Editing a minibinder against a bacterial isochorismatase family protein

The starting design is a 67-residue minibinder with three helices, modelled against a bacterial protein of the isochorismatase family.

Target sequence: MSTFKDRDKTALMVIDVQKAVVGWAWRSAEVVANINKLVAKARASSTPVVWVQHSDEEMTIGSEAWELMDDLTKPIDGEDVVQKNYRSSFESTNLDAVLEKLGVSNLLITGGETNNCVRHTAHAAIERGYDVVLVSDAHTTNDGPWGLNSVKAEDVVAEQNGSFSSYSLPGRQSTVSTTDEVRF

Starting binder sequence: SAFPPLQLYRQLARRAEGGDVMSANLTPEERAQLRELSIRWLVHIRKIPEEEITDEDIAAVIREMQQ

Computed backbone of the complex, before any changes:
């Protein structure tokens, strides 16, 4: 149970499933397909889906880099879309207010990148009092820095899943579930 | 920055003159990086089979990334 005594809802978070974020990413087609399954499950149970889109000087609104992946199911009327400019989906956005209005205390986290916007959003969420479920096969990233060091995206995904499988703070926790295990 | 591969790609592309991956403004290592990132963009985002990518395709996407 989260720290929010008057909230009991779950939201599915779909974070930055955009061409320049996940189009290059490890197993992006499978991850997008898993996110589509989660969105369909959420909609079937009237669970809120909250979409997050990133933009900045390099990834401007309307550019090809900014576009949602072509094979991603799209937001529908009534689903909130949060625009952000920093790694955490909470930073300088209305996300907290959106989640409060929806009565949400538990967040299922999906999208990209695993070690950037997903990581920063997931940590911000649990520190802010939410329970978190990291959907282990519904986030991804790119291989690490070019040139001097190389970190494989697969290892980053596995490490993040391991990190969140047993993480807790007073009154809230994170768990990890596969797409198929998730029930709304 | 939120997305290091995109940031690196745009930085390298903007330093390349006229979309030329062989630009004198880049080191040999930077030229290799720019070419690799262009190929990854074409393969993964535009879905062009790697074996069908031409030098003209690479030059064009570099110019687009400069914008």
């Amino acid at each position: 149970m989260s720290t929010f005594k008057d909230r009991d809802k779950t939201a599915l978070m779909v974070i930055d499933v955009q061409k320049a974020v996940v189009g290059w990413a490890w197993r992006s087609a499978e991850v997008v397909a898993n996110i589509n399954k989660l969105v369909a499950k959420a909609r079937a149970s009237s669970t809120p889906v909250v979409w997050v889109q990133h933009s900045d000087e390099e990834m401007t609104i309307g550019s090809e880099a900014w576009e949602l992946m072509d094979d991603l199911t799209k937001p529908i009327d009534g689903e909130d879309v949060v625009q952000k400019n920093y790694r955490s989906s909470f930073e300088s956005t209305n996300l907290d207010a959106v989640l409060e209005k929806l009565g949400v205390s538990n967040l299922l986290i999906t999208g990209g990148e695993t070690n950037n916007c997903v990581r920063h959003t997931a940590h911000a969420a649990i520190e802010r009092g939410y329970d978190v479920v990291l959907v282990s096969d519904a986030h991804t990233t790119n291989d690490g820095p070019w040139g001097l060091n190389s970190v494989k995206a697969e290892d980053v995904v596995a490490e993040q899943n391991g990190s969140f499988s047993s993480y807790s703070l007073p009154g809230r926790q994170s768990t990890v579930s596969t797409t198929d295990e998730v029930r709304f | 920055s939120a997305f290091p591969p995109l940031q690196l790609y745009r930085q390298l592309a903007r330093r390349a003159e006229g979309g030329d991956v062989m630009s004198a403004n880049l080191t040999p290592e930077e030229r290799a990086q720019l070419r690799e990132l262009s190929i990854r963009w074409l393969v993964h985002i535009r879905k062009i089979p790697e074996e069908e990518i031409t030098d003209e395709d690479i030059a064009a996407v570099i110019r687009e990334m400069q914008q």

All structures and outcomes described here come from computed models judged at the binding interface, and none is measured.

The binder meets the target mainly through its N-terminal loop and first two helices. From the loop, Phe3 sits among the target's Val21, His54, Met59, Glu113 and Cys117. On the first helix, the binder's Pro5 and Tyr9 rest against target Trp24, while its Leu6 and Arg10 reach target Glu58. The second helix also gathers around Trp24, with the binder's Leu37, Arg40, Trp41 and Ile45, and binder Arg46 forms a salt bridge with target Glu64. The binder has a Glu64 of its own, which lies close to that same negative charge.

Every edit is to the binder, and each trial is compared with the running best, initially the starting design.

1. If Arg40→Asn/Arg46→Tyr were the only difference from the running best, would predicted binding remain the same? No, it would decrease sharply. Both arginines sit on the binder's second helix. Arg40 hydrogen-bonds to the backbone of target Trp24 and lies against Trp24 and Trp146, while Arg46 pairs with target Glu64. Asparagine has a much shorter reach and tyrosine has no positive charge, so either loss could matter. The variant cannot be placed reliably on the target, and the starting design stays.

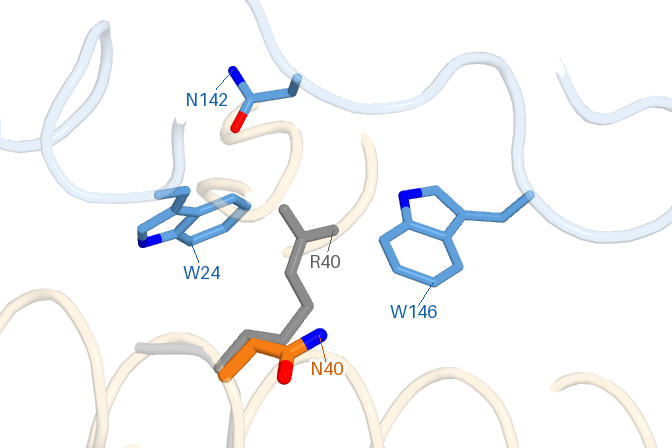
Arg40→Asn, overlaid on the earlier design's pose near target Trp24, Asn142 and Trp146, with the old side chain gray, the new one orange and target residues blue. Each close-up shows one of several predicted models, with close polar atoms joined by dashes; a bond that most other predictions lack is treated as absent in the text.

2. Does the Ile45→Tyr variant gain or lose predicted affinity compared with the running best? It loses a great deal. Ile45, on the binder's second helix, nestles against target Lys19, Gly23 and Trp24. With tyrosine, the model finds no convincing arrangement of the two proteins. Glycine has no side chain and lets a neighbour come close to the target's backbone, so a large ring with a polar tip probably fits poorly here. Isoleucine is kept.

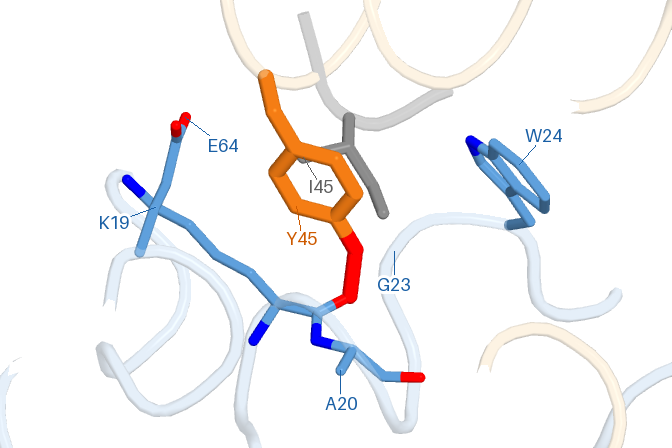
Ile45→Tyr with target Lys19, Ala20, Gly23, Trp24 and Glu64.

3. Would swapping the running best for the Trp41→Phe variant improve predicted binding? No, it would be a large setback. From the second helix, binder Trp41 spans target Ala20, Trp24, Glu64 and Ala65. Phenylalanine is also aromatic, but it is smaller and lacks the ring NH, and the variant has no dependable docked position. The inference is that this site needs the breadth of tryptophan, and perhaps its hydrogen-bond donor. Trp41 stays.

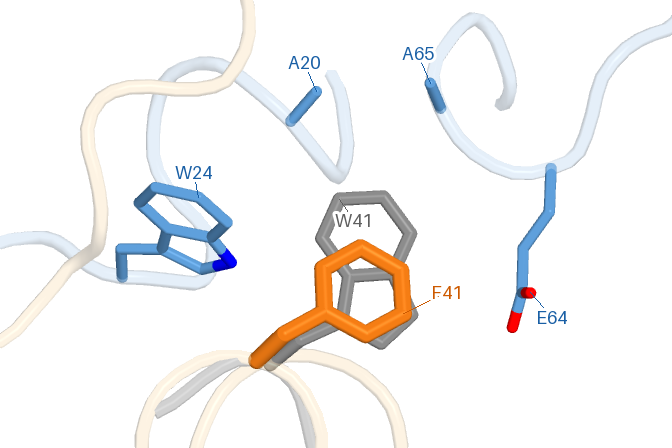
Trp41→Phe, overlaid on the earlier design's pose beside target Ala20, Trp24, Glu64 and Ala65.

4. With Pro4→Met/Ile45→His as the only change, would computed binding hold steady? No, it would fall steeply. Pro4, at the start of the binder's first helix, only grazes target Glu113 and Asn116. Methionine removes its backbone rigidity, while histidine puts a polar ring where Ile45 meets target Lys19, Gly23 and Trp24. The variant's placement is again uncertain. Trial 2 casts suspicion on the ring at position 45, but the two edits cannot be separated, and neither is kept.

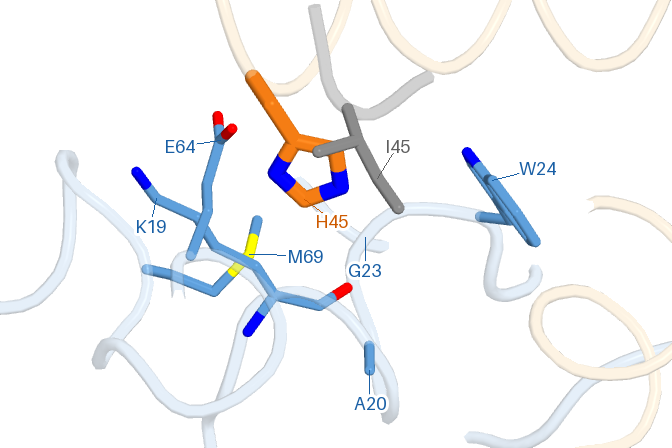
Ile45→His with nearby target residues, including Lys19, Gly23 and Trp24.

5. Is the Arg15→Lys/Arg31→Gln variant expected to gain or lose affinity? Neither; predicted affinity is about the same. Binder positions 15 and 31, on the first and second helices, make no lasting contact with the target before or after. Exchanging polar side chains away from the interface plausibly gives the target little to respond to. The starting design remains the running best.

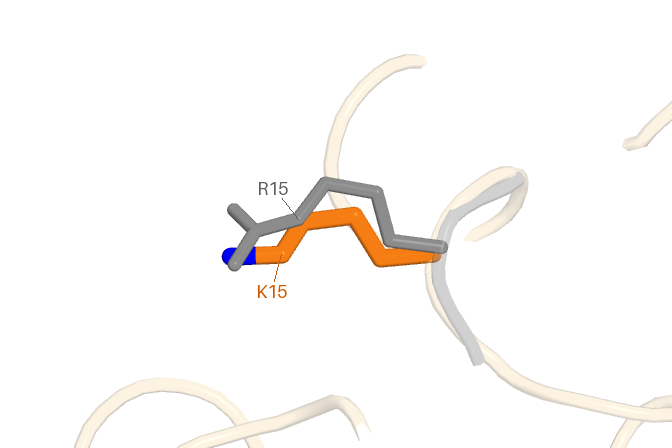
Arg15→Lys, with no target residue near enough to be drawn.

6. Would replacing the running best with the Arg10→Tyr variant improve modelled binding? Yes, it would be an improvement. On the binder's first helix, Arg10 simply lies against target Glu58. Tyrosine keeps that contact and adds a hydrogen bond to the Glu58 backbone. Binder Ser1 also gains hydrogen bonds to target Asp56 and Glu58, and now rests against the latter. A closer hold on this acidic loop may account for the gain. Tyr10 is carried forward.

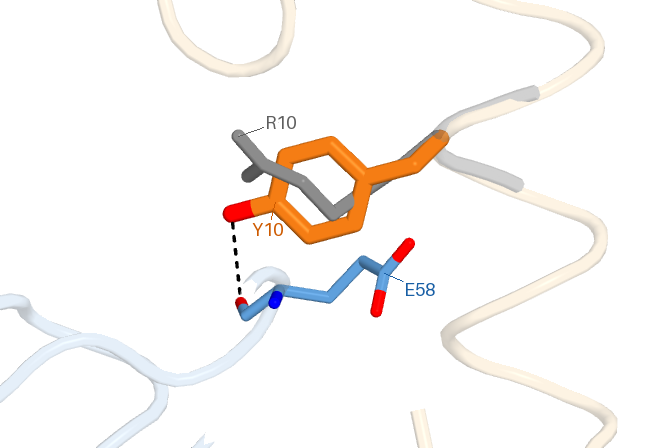
Arg10→Tyr beside target Glu58.

7. If Phe3→Tyr/Tyr10→His were the only difference from the running best, would predicted binding remain the same? Yes, roughly. In the binder's N-terminal loop, Tyr3 keeps the pocket contacts of phenylalanine and adds hydrogen bonds to target Asp16 and the backbone of Gly112. His10 meets target Glu58 as tyrosine does, backbone hydrogen bond included, while binder Pro5 loses touch with target Trp24. The new bonds bring no net gain, perhaps because burying a hydroxyl costs it its bonds to water. Neither edit is adopted.

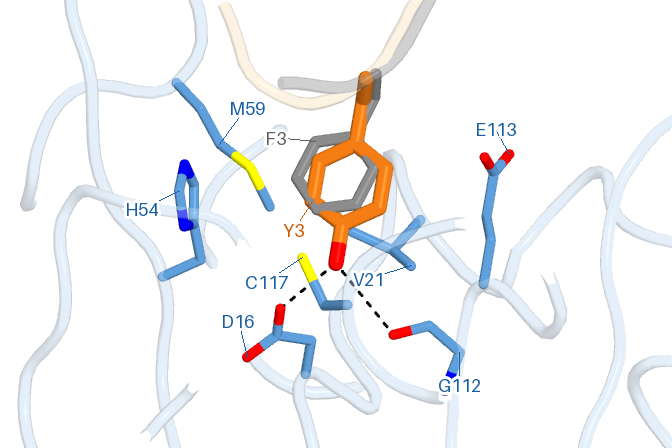
Phe3→Tyr among target Asp16, Val21, His54, Met59, Gly112, Glu113 and Cys117.

8. Does the Pro5→Leu variant gain or lose computed affinity against the running best? It gains by a wide margin. Near the start of the binder's first helix, proline and leucine both touch target Trp24 and Asn142, so the contact partners alone do not explain the result. Leucine may fill the space beside the tryptophan more fully, and it restores a backbone NH, which could suit the helix. Leu5 joins Tyr10 in the running best.

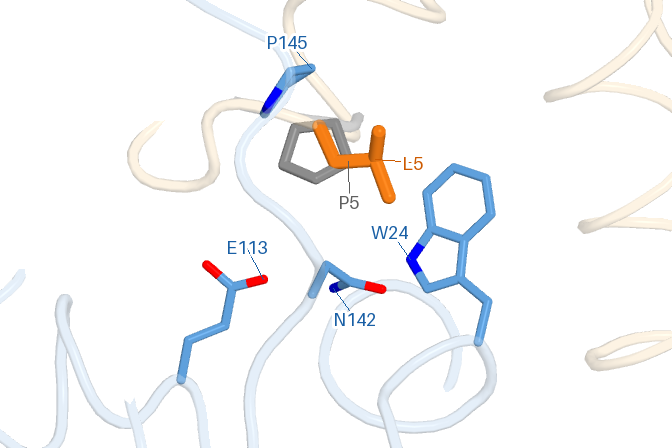
Pro5→Leu with target Trp24, Glu113, Asn142 and Pro145.

9. Would moving to the Ala24→Glu/Met65→Asn variant improve predicted binding? No, it would be a lateral change. Binder positions 24, in a loop, and 65, on the third helix, stay clear of the target with either residue. Elsewhere, binder Arg14 gains a salt bridge with target Glu58, while the binder's Ser1 and Ala2 lose hydrogen bonds to the Asp56 and Glu58 loop. These shifts may offset each other. The running best is unchanged.

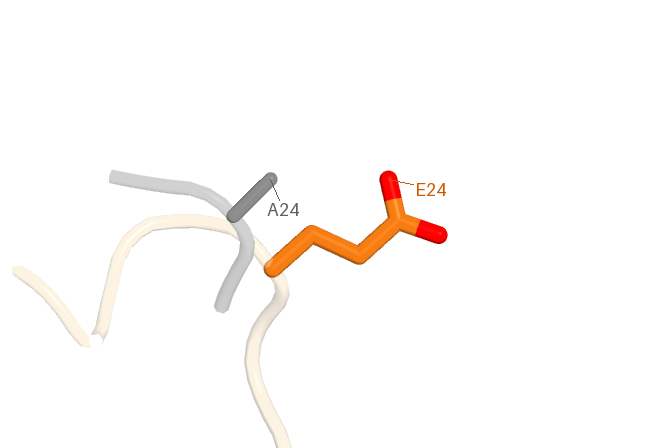
Ala24→Glu, with no target residue within drawing range.

10. If Val21→Pro were the sole change, would modelled binding stay the same? Yes, it would stay about level. The binder's Val21 sits in the loop after the first helix, and neither it nor proline has any steady contact with the target. A loop can often accommodate proline's constrained backbone, which seems to be the case here. Valine is retained.

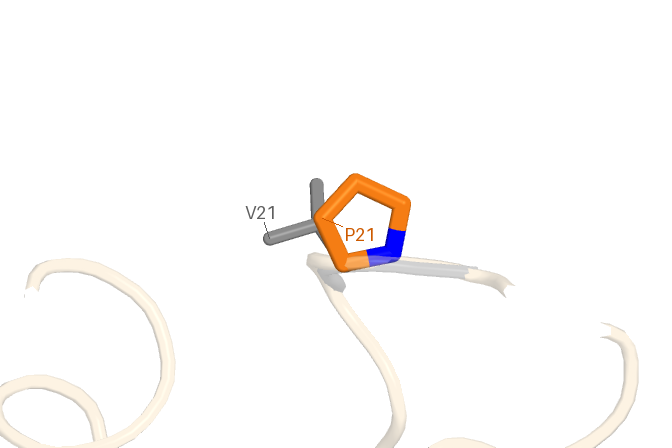
Val21→Pro, with no target residue close enough to show.

11. Does the Phe3→His/Ile45→Leu variant gain or lose predicted affinity? It loses affinity. His3 stays in the pocket and hydrogen-bonds to target Asp16, but no longer touches Met59. Leu45 meets target Lys19, Gly23 and Trp24 just as isoleucine does. Binder Pro4 settles against target Asn116, while the binder's Ser1 and Ala2 lose backbone hydrogen bonds to target Glu58 and Asp56, respectively. A smaller, more polar ring may fill the pocket less well, though leucine's different branching could also contribute. Both edits are dropped.

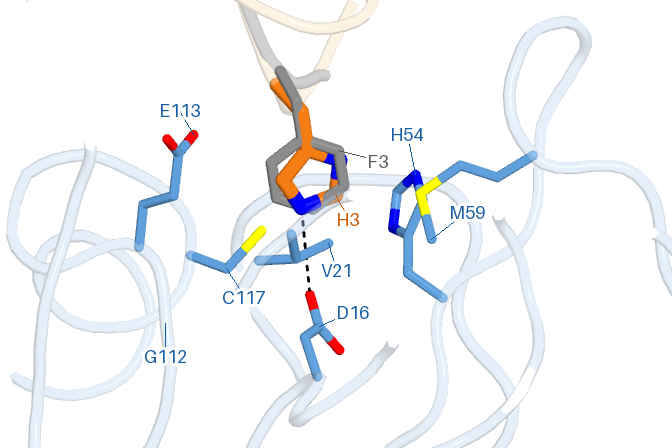
Phe3→His in the pocket that includes target Asp16, Val21, His54, Met59, Glu113 and Cys117.

12. Would trading the running best for the Asp55→Glu variant improve computed binding? No, it would be a sideways step. Position 55 is on the binder's third helix, and neither side chain engages the target. The edit keeps the negative charge and only lengthens its stalk, so little change is a reasonable result. Asp55 stays.

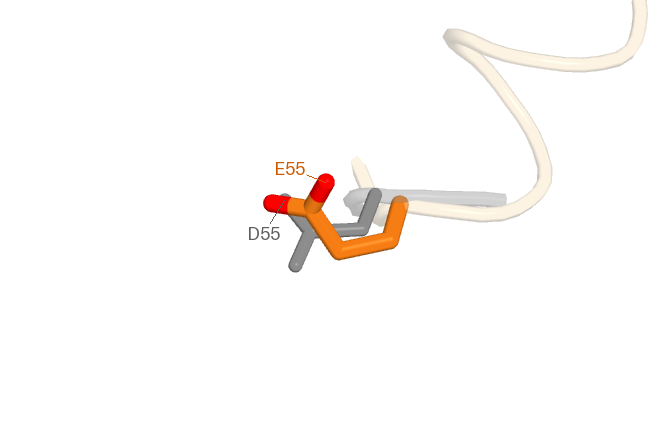
Asp55→Glu, with no target residue near enough to appear.

13. If Leu5→Tyr/Trp41→Asn were the only difference, would predicted binding remain the same? No, it would decrease greatly. Tyr5 still touches target Trp24 and hydrogen-bonds to the backbone of Ala20, but gives up Asn142. In the running best, binder Trp41 covers target Ala20, Trp24, Glu64 and Ala65 and hydrogen-bonds to Glu64, whereas the small, polar Asn41 merely brushes Trp24. The binder's Leu6 and Tyr9 lose contacts too, although its Arg40 and His44 gain some. Trial 3 suggests that losing tryptophan could be enough, leaving the effect of Tyr5 unknown. The variant is set aside.

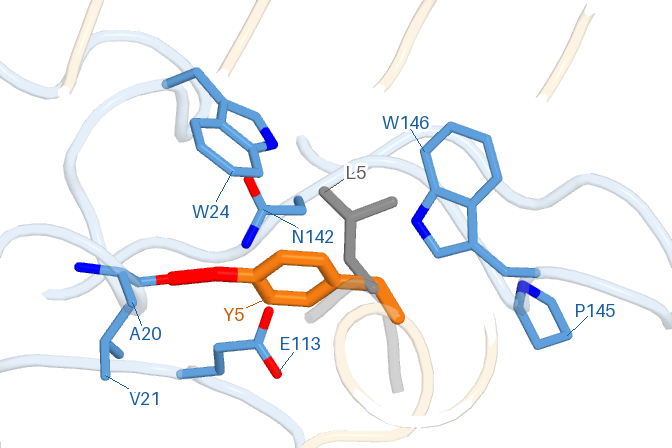
Leu5→Tyr with nearby target residues, including Ala20, Trp24, Asn142 and Trp146.

14. Is the Tyr10→Arg/Arg31→Gln variant predicted to gain or lose affinity? It gains affinity. In the running best, binder Tyr10 now only rests against target Glu58. The restored arginine touches that residue, hydrogen-bonds to its backbone and forms a salt bridge with it. Binder Arg14 also pairs with Glu58, while Ser1 loses its backbone hydrogen bond there. Gln31, like the arginine it replaces, stays off the target. Charge pairing is the likelier explanation, though neither edit is isolated here. Trial 6 favors tyrosine before Leu5 is present, so the preference at position 10 may depend on its surroundings. Both edits are carried forward.

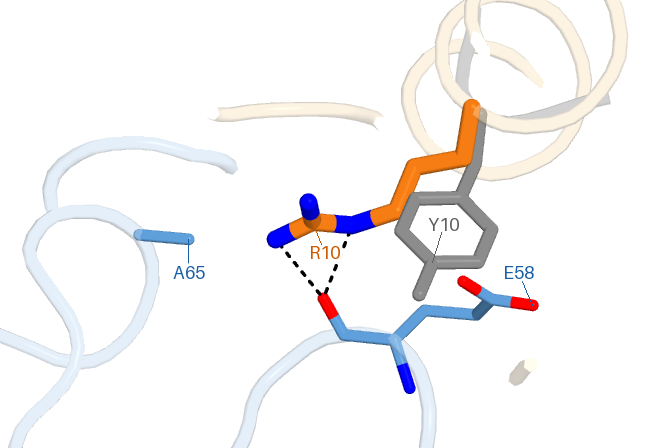
Tyr10→Arg near target Glu58 and Ala65.

15. Would swapping the running best for the Leu6→Asn/Arg46→Phe variant improve predicted binding? No, it would be a setback. On the binder's first helix, Leu6 fits against target Ala20, Glu58 and Met59. Asparagine keeps Glu58 and hydrogen-bonds to the Ala20 backbone, but loses Met59. Phe46 still touches target Glu64 but cannot form a salt bridge. The binder's Leu5 and Tyr9 also slip off target Trp24, though its Ser1, Arg10 and Arg40 find new contacts. Lost nonpolar contact and lost charge pairing are both plausible causes. Neither edit is kept.

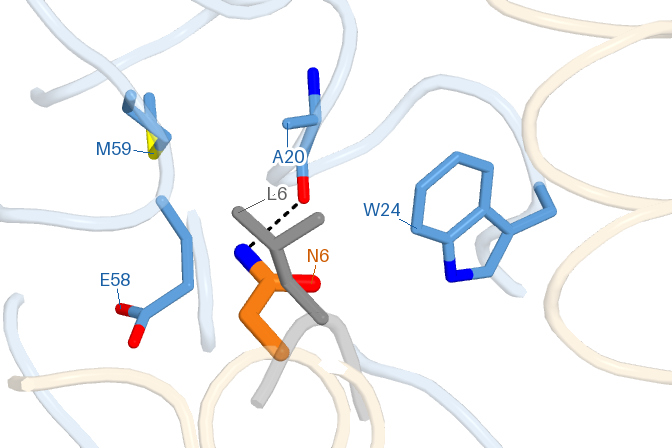
Leu6→Asn with target Ala20, Trp24, Glu58 and Met59.

16. With Leu6→Val/Ile45→Met as the only change, would modelled binding hold steady? No, it would decrease. The shorter Val6 keeps target Ala20 and Met59 but no longer reaches Glu58. Met45 touches the same target residues as isoleucine: Lys19, Gly23 and Trp24. Binder Arg40 loses a hydrogen bond to target Asn142, and binder Arg46 lies less closely against target Glu64. Both edits preserve nonpolar character, so shape probably matters at one or both positions. The running best stands.

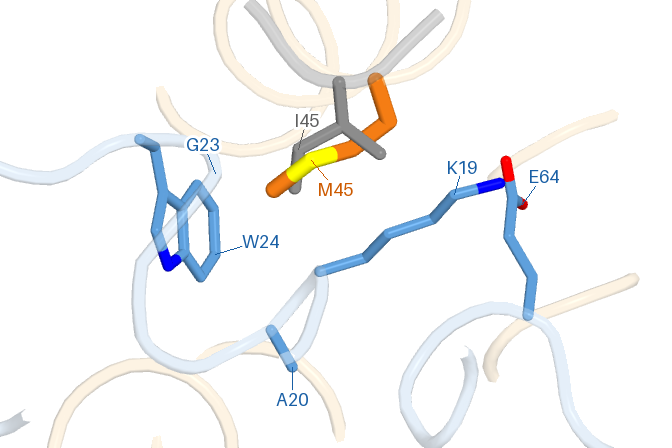
Ile45→Met with target Lys19, Ala20, Gly23, Trp24 and Glu64.

The best design overall comes from trial 14. It differs from the start only by Pro5→Leu/Arg31→Gln, since position 10 returns to arginine. Its predicted binding is far better than that of the starting design, and its interface is modelled with confidence.

Final binder sequence: SAFPLLQLYRQLARRAEGGDVMSANLTPEEQAQLRELSIRWLVHIRKIPEEEITDEDIAAVIREMQQ

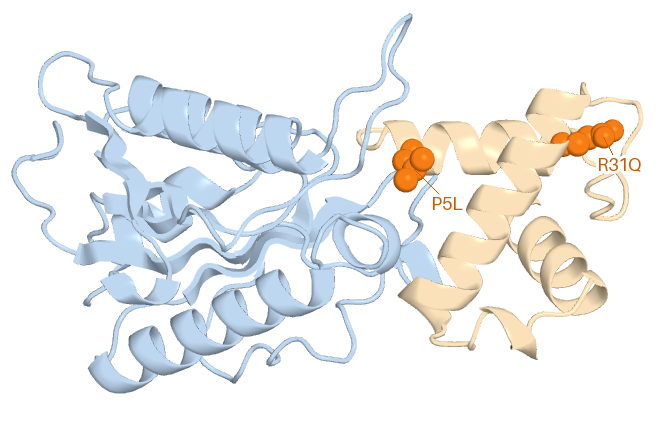
The whole final complex, with the target pale blue, the binder pale orange and the side chains that differ from the start as orange spheres.

The predictions favor a binder that surrounds target Trp24 with close-fitting, largely nonpolar side chains. Leucine at binder position 5, touching target Trp24, Asn142 and Trp146, gives the largest modelled gain. Trp41 and Ile45 appear hard to replace, and the binder's Tyr9 and His44 add to the enclosure. Binder position 3 suits phenylalanine in the pocket by target His54 and Met59, with tyrosine apparently tolerated. Position 6 seems best with leucine, which spans target Ala20, Glu58 and Met59.

Around this core, the models favor long, positively charged side chains: binder Arg10 and Arg14 toward target Glu58, Arg46 toward target Glu64, and Arg40 hydrogen-bonding to target Asn142 and the Trp24 backbone. That support is less direct, because Arg14 is never edited, Arg40 and Arg46 change only in paired edits, and position 10 also accepts tyrosine or histidine.

The predictions argue against shrinking Trp41, placing a ring at position 45, or assuming that an extra hydrogen bond makes up for lost nonpolar contact. The edits tried at binder positions 15, 21, 24, 55 and 65, away from the target, leave predicted binding about where it is.